The surface we are looking at belongs to protein G10 from Solanoideae: a stretch of helices and loops with a hydrophobic middle and charged side chains around the rim. A 63-residue minibinder covered it, mainly with its first two helices. All structures and binding outcomes here were predicted by computer rather than measured.

The target sequence: MPKVKTNRVKYPEGWELIEPTLSELQAKMREAENDPHDGKRKCEALWPIFKIAHQKSRYIFDLFHRRKEISKELYEFCMDQGYADRNLIAKWKKPGYERLCCLRCMQPRDHNFQTTCVCRVPQHLREEKVIECVHCGCKGCASGD

The starting binder, our first lead: PSFNAMELVKKVFRIFRNGLSDDELRDAFYSLVQFLGEDYSDEEFDEEFEEFKEEYKEWLRNQ

Computed backbone of the complex, before any changes:
């Protein structure tokens, strides 16, 4: 099945410097979506896609906010075009959420009474020493992990 | 839906290309919606899921 494509997008200066990494991550995502999932829980089948989507957002976030290697124009372009998740990046700027794995794991609606996902509990405060979040496979994303 | 959401929808289809029951598909869609942080009411979720399911079944027929 051919992919839907549009040519109405004008690429900002600096795109050529980041495009190889974004293309590599997209290739890894394609490999993950083609991998067999026999014998795996259905939730596990989605984890690689979520992980790579997180990696793309993290790459763009680090380039702009930490490394200061791309312009604001290119950064906004990446978020507008869906190469990076604007909502997730906004959470990474908040103390305590610098390593947040996904937006679902900070939401209490899948848990009783305002409890967060176990992956959000710092390792020194949780009873479980080894964890694997069913939502996205995260092994811990709290500050200090 | 955002451009990022549309790309992920197709990848979910690809992952589950061998077919899912309607209940399994609903669980997969819920996981995607939650990962993206979409704030759907129950009614919005049901409407979006019916579109997602129709697209999935059509995609399966054409691969």
């Amino acid at each position: 099945m051919p992919k839907v494509k549009t040519n109405r997008v004008k690429y900002p200066e600096g795109w050529e410097l980041i495009e190889p990494t974004l293309s590599e991550l997209q290739a890894k995502m394609r490999e993950a979506e083609n991998d067999p999932h026999d014998g795996k829980r259905k939730c596990e089948a989605l984890w690689p896609i979520f992980k790579i989507a997180h990696q793309k957002s993290r790459y763009i976030f680090d380039l702009f906010h930490r490394r200061k290697e791309i312009s604001k124009e290119l950064y906004e372009f990446c978020m507008d075009q869906g190469y990076a998740d604007r909502n997730l990046i906004a959470k990474w700027k908040k103390p305590g959420y610098e390593r947040l794995c996904c937006l679902r794991c900070m939401q209490p609606r899948d848990h009783n009474f305002q409890t967060t996902c176990v992956c959000r509990v710092p390792q020194h405060l949780r009873e479980e020493k080894v964890i694997e979040c069913v939502h996205c496979g995260c092994k811990g994303c709290a500050s200090g992990d | 839906p955002s451009f990022n959401a549309m790309e992920l929808v197709k990848k979910v289809f690809r992952i589950f290309r061998n077919g899912l029951s309607d209940d399994e598909l609903r669980d997969a869609f819920y996981s995607l919606v939650q990962f993206l942080g979409e704030d759907y009411s129950d009614e919005e979720f049901d409407e979006e899921f019916e579109e997602f399911k129709e697209e999935y079944k059509e995609w399966l027929r054409n691969q």

Edited residues always belong to the binder, and the residues they touch to the target.

## Mutant 1

We began with arginine in place of Lys11 and methionine in place of Gln34. The lysine had lain against Met29 and Ile49 and formed a salt bridge with Glu33; the glutamine had rested on Arg104. In this variant, the predicted interaction was strengthened, and it became the current lead.

Arg11 kept the salt bridge, while Met34 added a backbone-to-backbone hydrogen bond with Arg104 and reached Gln107. Those additions may explain the gain, though neither edit was tested alone.

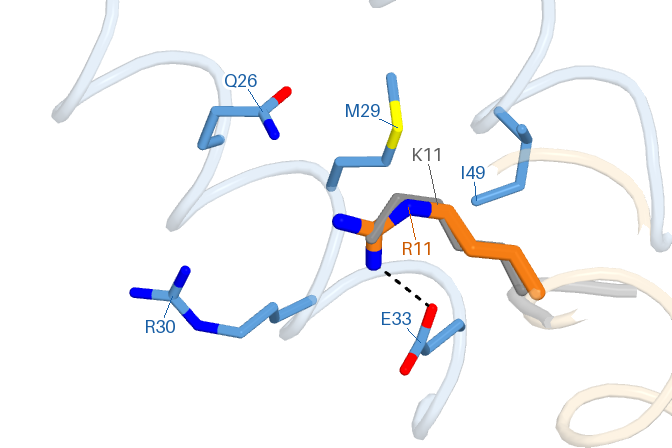
Arginine in place of Lys11 near target Met29, Glu33 and Ile49, with the old side chain gray, the new orange and target residues blue. In every panel, a dashed line is a polar contact in that particular model; the text counts only contacts that most of the models share.

## Mutant 2

Next came threonine in place of Ser2 and aspartate in place of Gly37. These loop residues had only grazed the target, the serine at Gly82 and the glycine at Leu103 and Gln107. The model suggested that the pair left affinity far lower than before.

No reliable pose emerged. Such faint contacts explain little, though the loop may have needed glycine's flexibility.

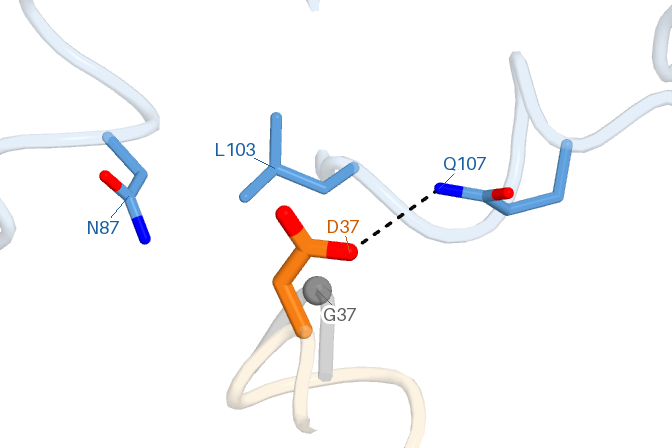
Aspartate in place of Gly37, with target Asn87, Leu103 and Gln107.

## Mutant 3

Here we had tryptophan in place of Phe16, isoleucine in place of Ala28 and leucine in place of Phe35. Phe16 had covered Lys42, Ala45 and Leu46, Ala28 had brushed Leu46, and Phe35 had sat against Phe50, Ala53 and Cys102. Per the model, the edits probably impaired recognition severely.

The binder could not be placed with confidence. Reshaping two aromatic contacts at once may have spoiled the fit.

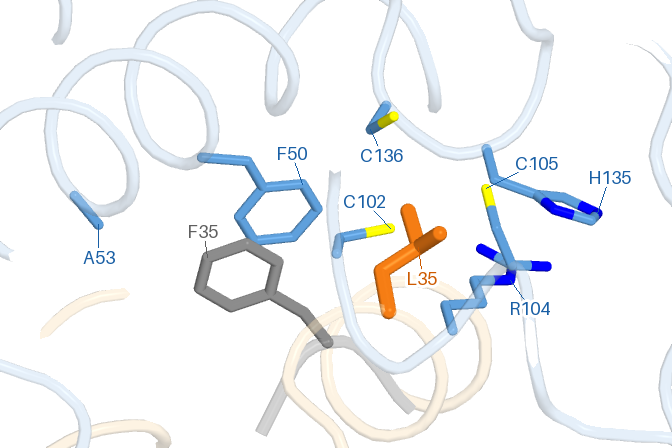
Leucine in place of Phe35, overlaid on the lead's pose near target Phe50, Ala53 and Cys102.

## Mutant 4

This mutant carried tyrosine in place of Phe3, which had touched Gly82, Ala84 and Asp85, and valine in place of Phe35, on the Phe50 patch. Its computed interaction was greatly weakened.

The pose shifted: Tyr3 merely skimmed Gln81, and Val35 held only Phe50. A new salt bridge from binder Asp27 to target Arg104 apparently could not repay the lost packing.

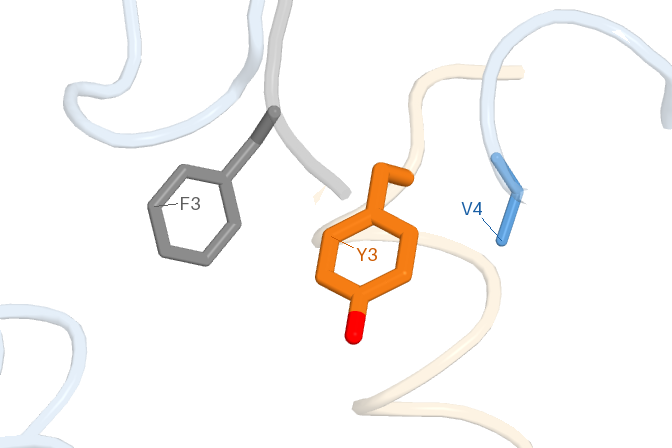
Tyrosine in place of Phe3, with target Val4 and the old binder overlaid on the new pose.

## Mutant 5

Then came tryptophan in place of Phe3, on the target's Gly82 loop, and phenylalanine in place of Ala28, at the edge of Leu46. The model suggested that affinity fell far below the current lead's.

There was no trustworthy pose; perhaps one or both larger rings lacked room.

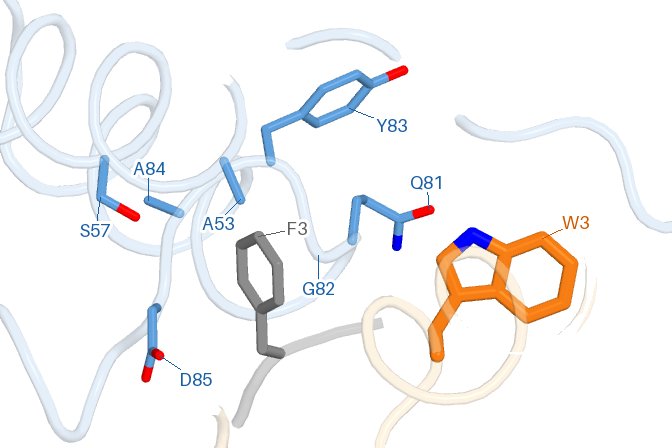
Tryptophan in place of Phe3, overlaid on the lead's pose near target Gly82, Ala84 and Asp85.

## Mutant 6

Isoleucine in place of Phe3 changed that same loop contact, while phenylalanine in place of Met34 changed the partner of Arg104 and Gln107. Per the model, this probably impaired recognition.

Ile3 found no lasting contact. Phe34 kept both neighbours but lost the backbone hydrogen bond, so either loss could have mattered.

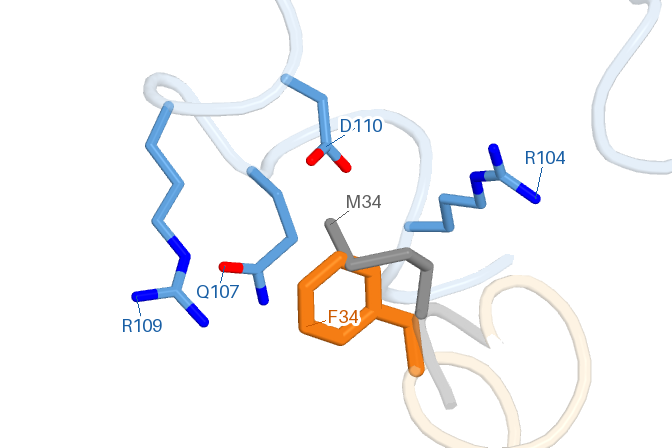
Phenylalanine in place of Met34, beside target Arg104 and Gln107.

## Mutant 7

Now we had aspartate in place of Ser2, tyrosine in place of Phe16 and methionine in place of Leu36. Phe16 had lain on the target's Lys42 helix; Ser2 had grazed Gly82, and Leu36 had grazed Asn87 and Leu103. In this variant, the modelled interaction was weakened.

Asp2 paired with Lys56, and Tyr16 hydrogen-bonded to the Lys42 backbone. But the binder shifted and gave up some packing at Gly82, Leu46 and Cys102, which seemingly outweighed the polar gains.

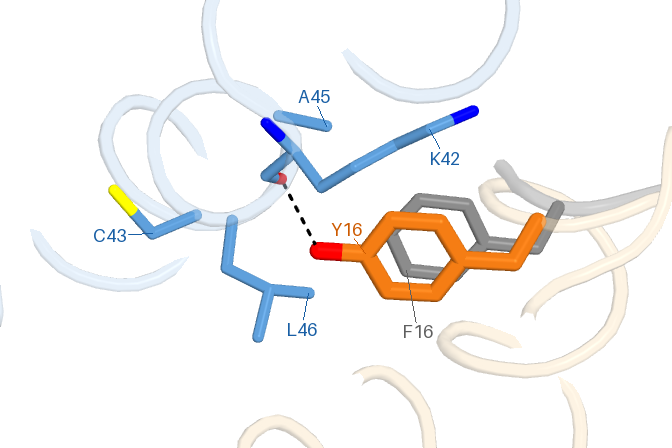
Tyrosine in place of Phe16, beside target Lys42, Ala45 and Leu46.

## Mutant 8

This one combined glycine in place of Ile15, leucine in place of Phe35 and arginine in place of Leu36. Ile15 had touched Glu33, His37, Ala45 and Ile49, Phe35 the Phe50 patch, and Leu36 very little. The model suggested that affinity stayed about where it was, and the current lead stood.

Gly15 and Arg36 made no stable contacts, and Leu35 kept only Phe50. Those losses do not explain a tie, but the binder sat differently, so this said little about the original pose.

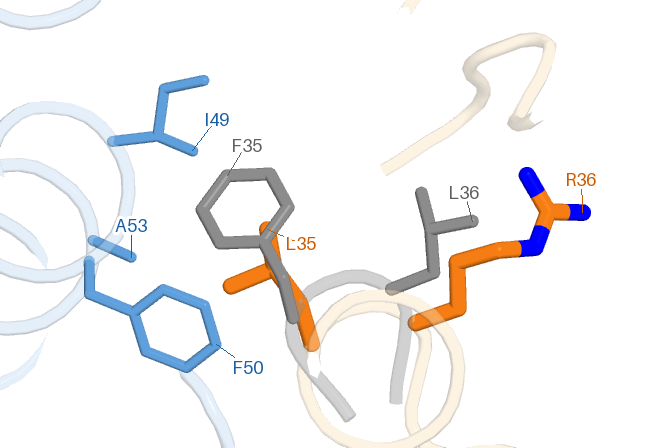
Leucine in place of Phe35 and arginine in place of Leu36, with target Ile49, Phe50 and Ala53 and the old binder overlaid on the new pose.

## Mutant 9

Next were glutamate in place of Arg11, tryptophan in place of Met34 and isoleucine in place of Leu36. Arg11 had paired with Glu33, Met34 had bonded to Arg104, and Leu36 was peripheral. Per the model, recognition probably suffered badly.

Glu11 hydrogen-bonded to Gln26 but put a negative charge beside Glu33, presumably turning attraction into repulsion. Trp34 reached His135 without the backbone bond, and binder Tyr30 lost its hydrogen bond to Asp110.

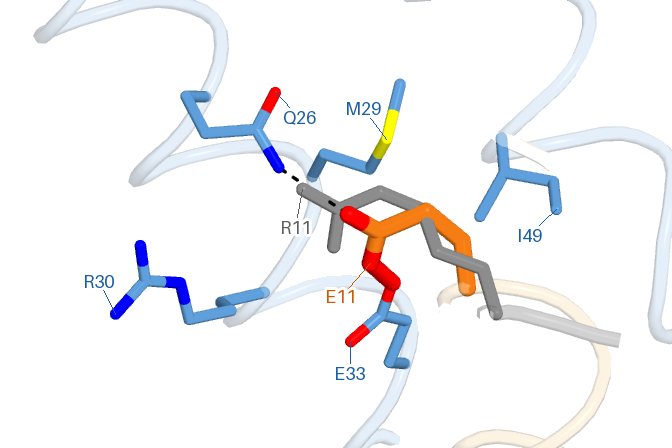
Glutamate in place of Arg11, near target Gln26, Met29 and Glu33.

## Mutant 10

Here came asparagine in place of Phe3, histidine in place of Arg17, isoleucine in place of Gly37 and tryptophan in place of Tyr40. Only Phe3, on the Gly82 loop, had made substantial contact. In this variant, the predicted interaction was much weaker.

The pose was uncertain. Losing the Phe3 ring or the flexible Gly37 was a plausible cause.

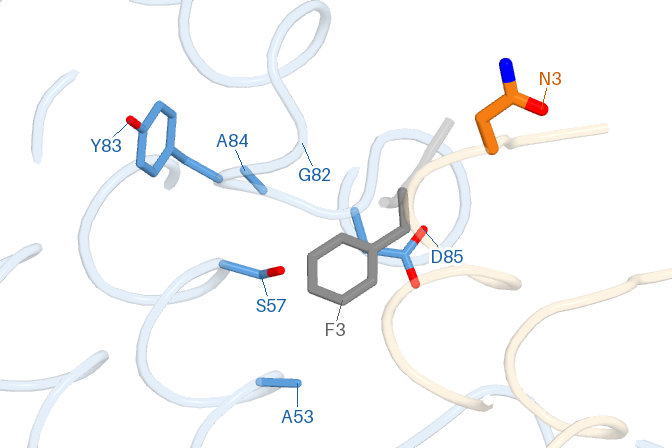
Asparagine in place of Phe3, overlaid on the lead's pose near target Gly82, Ala84 and Asp85.

## Mutant 11

This mutant had phenylalanine in place of Asn4, glycine in place of Leu8 and aspartate in place of Glu24. Asn4 had rested on Gly82; Leu8 had brushed Met29 and Ile49, and Glu24 had brushed Lys42. The model suggested that affinity was higher than before, making this the current lead.

Phe4 spread across Ala53, Gly82, Ala84 and Asp85, and Asp24 formed a salt bridge with Lys42. Either could have supplied the gain, while Gly8 had no steady partner.

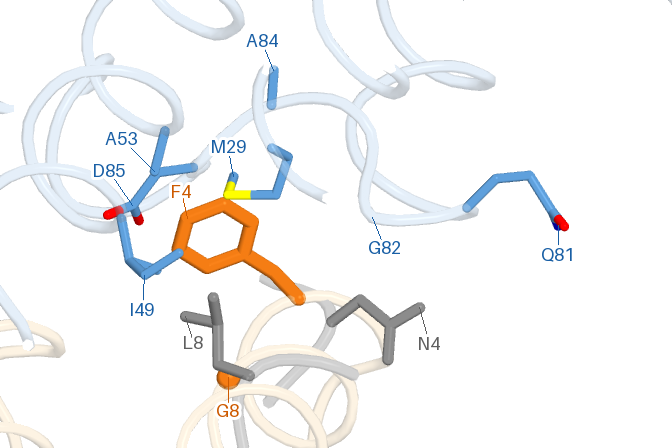
Phenylalanine in place of Asn4 and glycine in place of Leu8, near target Ile49, Ala53, Gly82 and Ala84.

## Mutant 12

Then came glutamate in place of Phe35, which still sat on Phe50, Ala53 and Cys102, and phenylalanine in place of Tyr40, which just reached Arg109. Per the model, the pair probably impaired recognition greatly.

No dependable pose was found. The likely cost was putting a charge on a hydrophobic patch, where it would have to shed water.

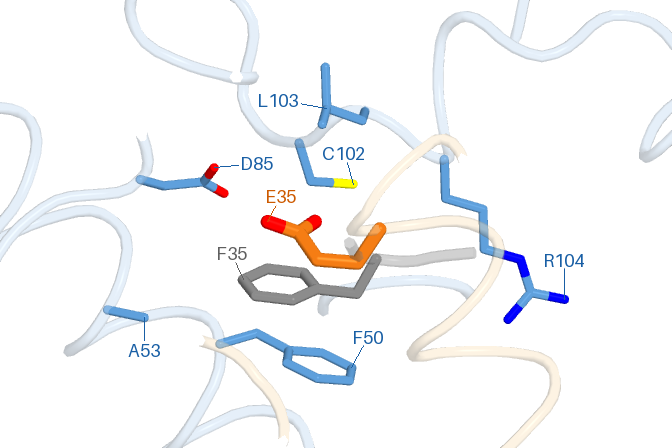
Glutamate in place of Phe35, overlaid on the lead's pose near target Phe50, Ala53 and Cys102.

## Mutant 13

We next had aspartate in place of Ser2, leucine in place of Arg11, tyrosine in place of Phe16 and phenylalanine in place of Met34. Ser2 had been free, while the others' contacts had included Glu33, Leu46 and Arg104, respectively. In this variant, the computed interaction was sharply weakened.

Without a convincing pose the cause stayed unclear, although leucine could not have kept the Glu33 salt bridge.

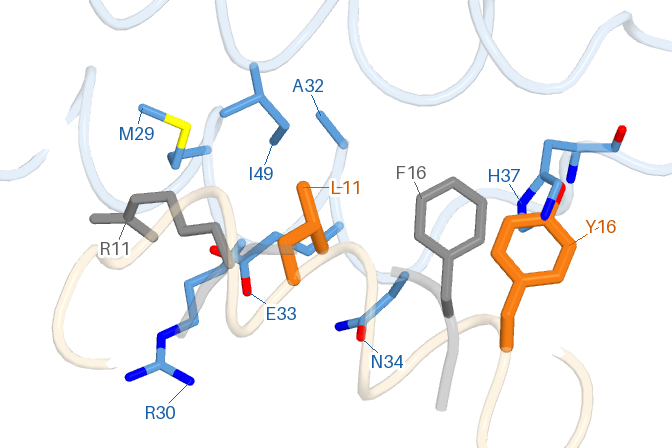
Leucine in place of Arg11 and tyrosine in place of Phe16, overlaid on the lead's pose near target Met29, Glu33 and His37.

## Mutant 14

This one brought leucine in place of Gly8, lysine in place of Ile15, valine in place of Ala28 and glutamate in place of Lys57. Ile15 had touched Glu33 and Ile49, Ala28 had grazed Leu46, and the others had no regular partners. The model suggested that the edits raised affinity, and all were carried into the current lead.

Lys15 lay along Glu33, His37, Ala45 and Ile49 and hydrogen-bonded to the backbones of Ala32 and Asp35, as suits a greasy stem with an amine tip. Val28 settled against Lys42 and Leu46, and the restored Leu8 may have steadied its helix. Together these apparently outweighed losing Asp24's salt bridge.

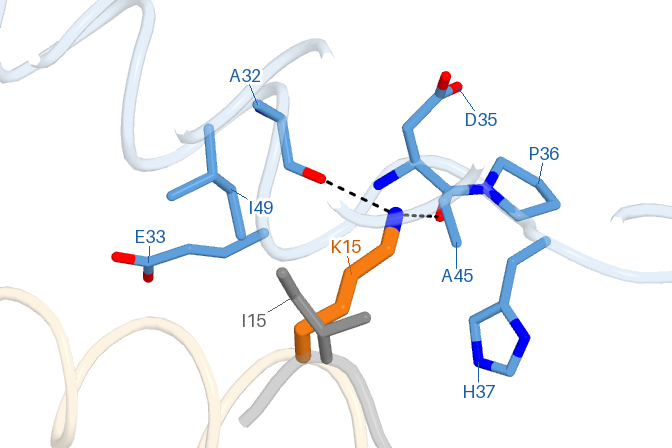
Lysine in place of Ile15, among target Ala32, Glu33, Asp35 and His37.

## Mutant 15

Next came glutamate in place of Phe4, glutamate in place of Asp24 and phenylalanine in place of Met34. Phe4 had spanned Ala53 and the Gly82 loop, Asp24 had touched Lys42, and Met34 had bonded to Arg104. Per the model, recognition was probably much impaired.

Glu4 lost Ala53 and lay beside acidic Asp85, while Phe34 again lacked the backbone bond. Both plausibly contributed.

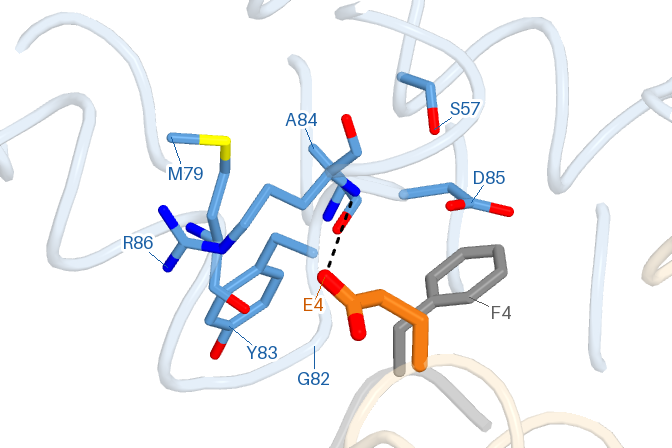
Glutamate in place of Phe4, near target Gly82, Ala84 and Asp85.

## Mutant 16

Here we had tryptophan in place of Phe3, lysine in place of Arg11, leucine in place of Arg14 and isoleucine in place of Phe16. Phe3 by now touched Gln81, both arginines paired with Glu33, and Phe16 covered His37, Lys42, Ala45 and Leu46. In this variant, the predicted interaction was greatly weakened.

Both salt bridges vanished, even though Lys11 stayed positive. Ile16 came away and Trp3 made only glancing contact, so the damage was probably shared.

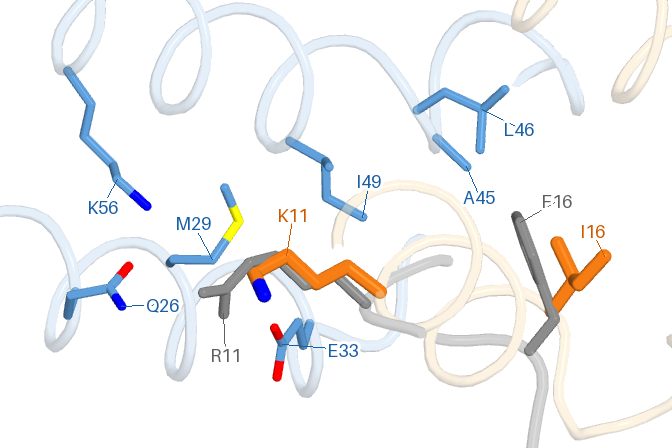
Lysine in place of Arg11 and isoleucine in place of Phe16, near target Met29, Glu33, Ala45 and Leu46.

## Mutant 17

This mutant carried lysine in place of Phe4, tryptophan in place of Lys15, alanine in place of Val28 and tryptophan in place of Met34. In that order, the old residues had engaged the Gly82 loop, the Ala32 and Asp35 backbones, Lys42 and Leu46, and Arg104. The model suggested that affinity ended up far lower.

It gave no secure pose, perhaps because so much of the interface changed at once.

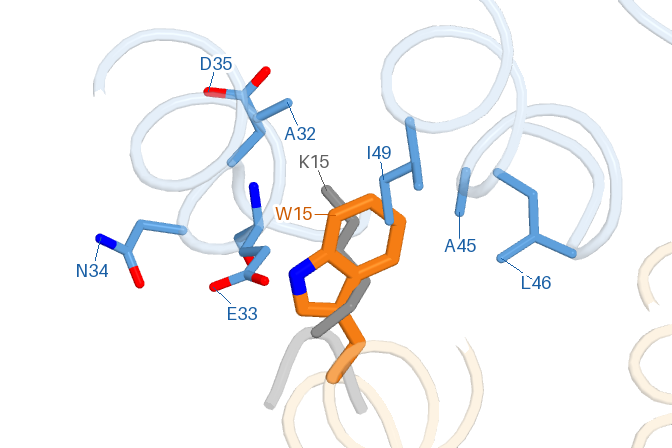
Tryptophan in place of Lys15, with target Ala32, Glu33, Asp35 and Ile49.

## What this target wants

The best design overall was mutant 14, predicted to bind far better than the start, with a confidently modelled interface.

Its sequence: PSFFAMELVKRVFRKFRNGLSDDDLRDVFYSLVMFLGEDYSDEEFDEEFEEFKEEYEEWLRNQ

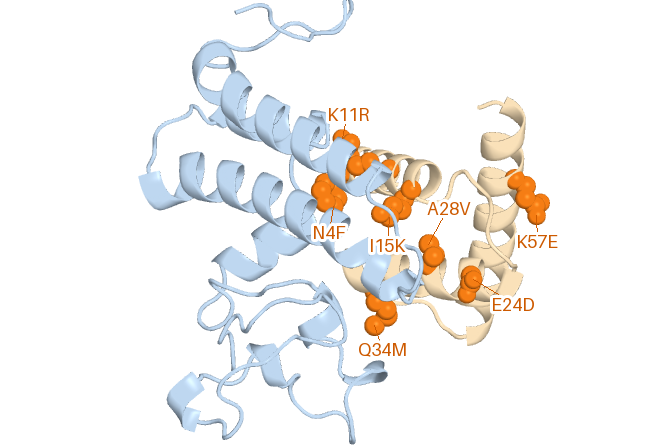
The whole final complex, with the target pale blue, the binder pale orange and side chains that differ from the start as orange spheres.

The predictions favored phenylalanine at binder positions 4, 16 and 35, covering the target's Gly82 loop, Leu46 region and Phe50 patch, with Phe3 retained and a modest valine at 28. Around that core, they favored arginines at 11 and 14 facing target Glu33, lysine at 15 reaching the target backbone, methionine at 34 against Arg104, and tyrosine at 30 bonding to Asp110.

They disfavored acidic residues at binder positions 4, 11 and 35, aromatic rings at 34, replacing Gly37, and trading packing for polar bonds. Since every mutant combined edits, these preferences for single positions remain inferences.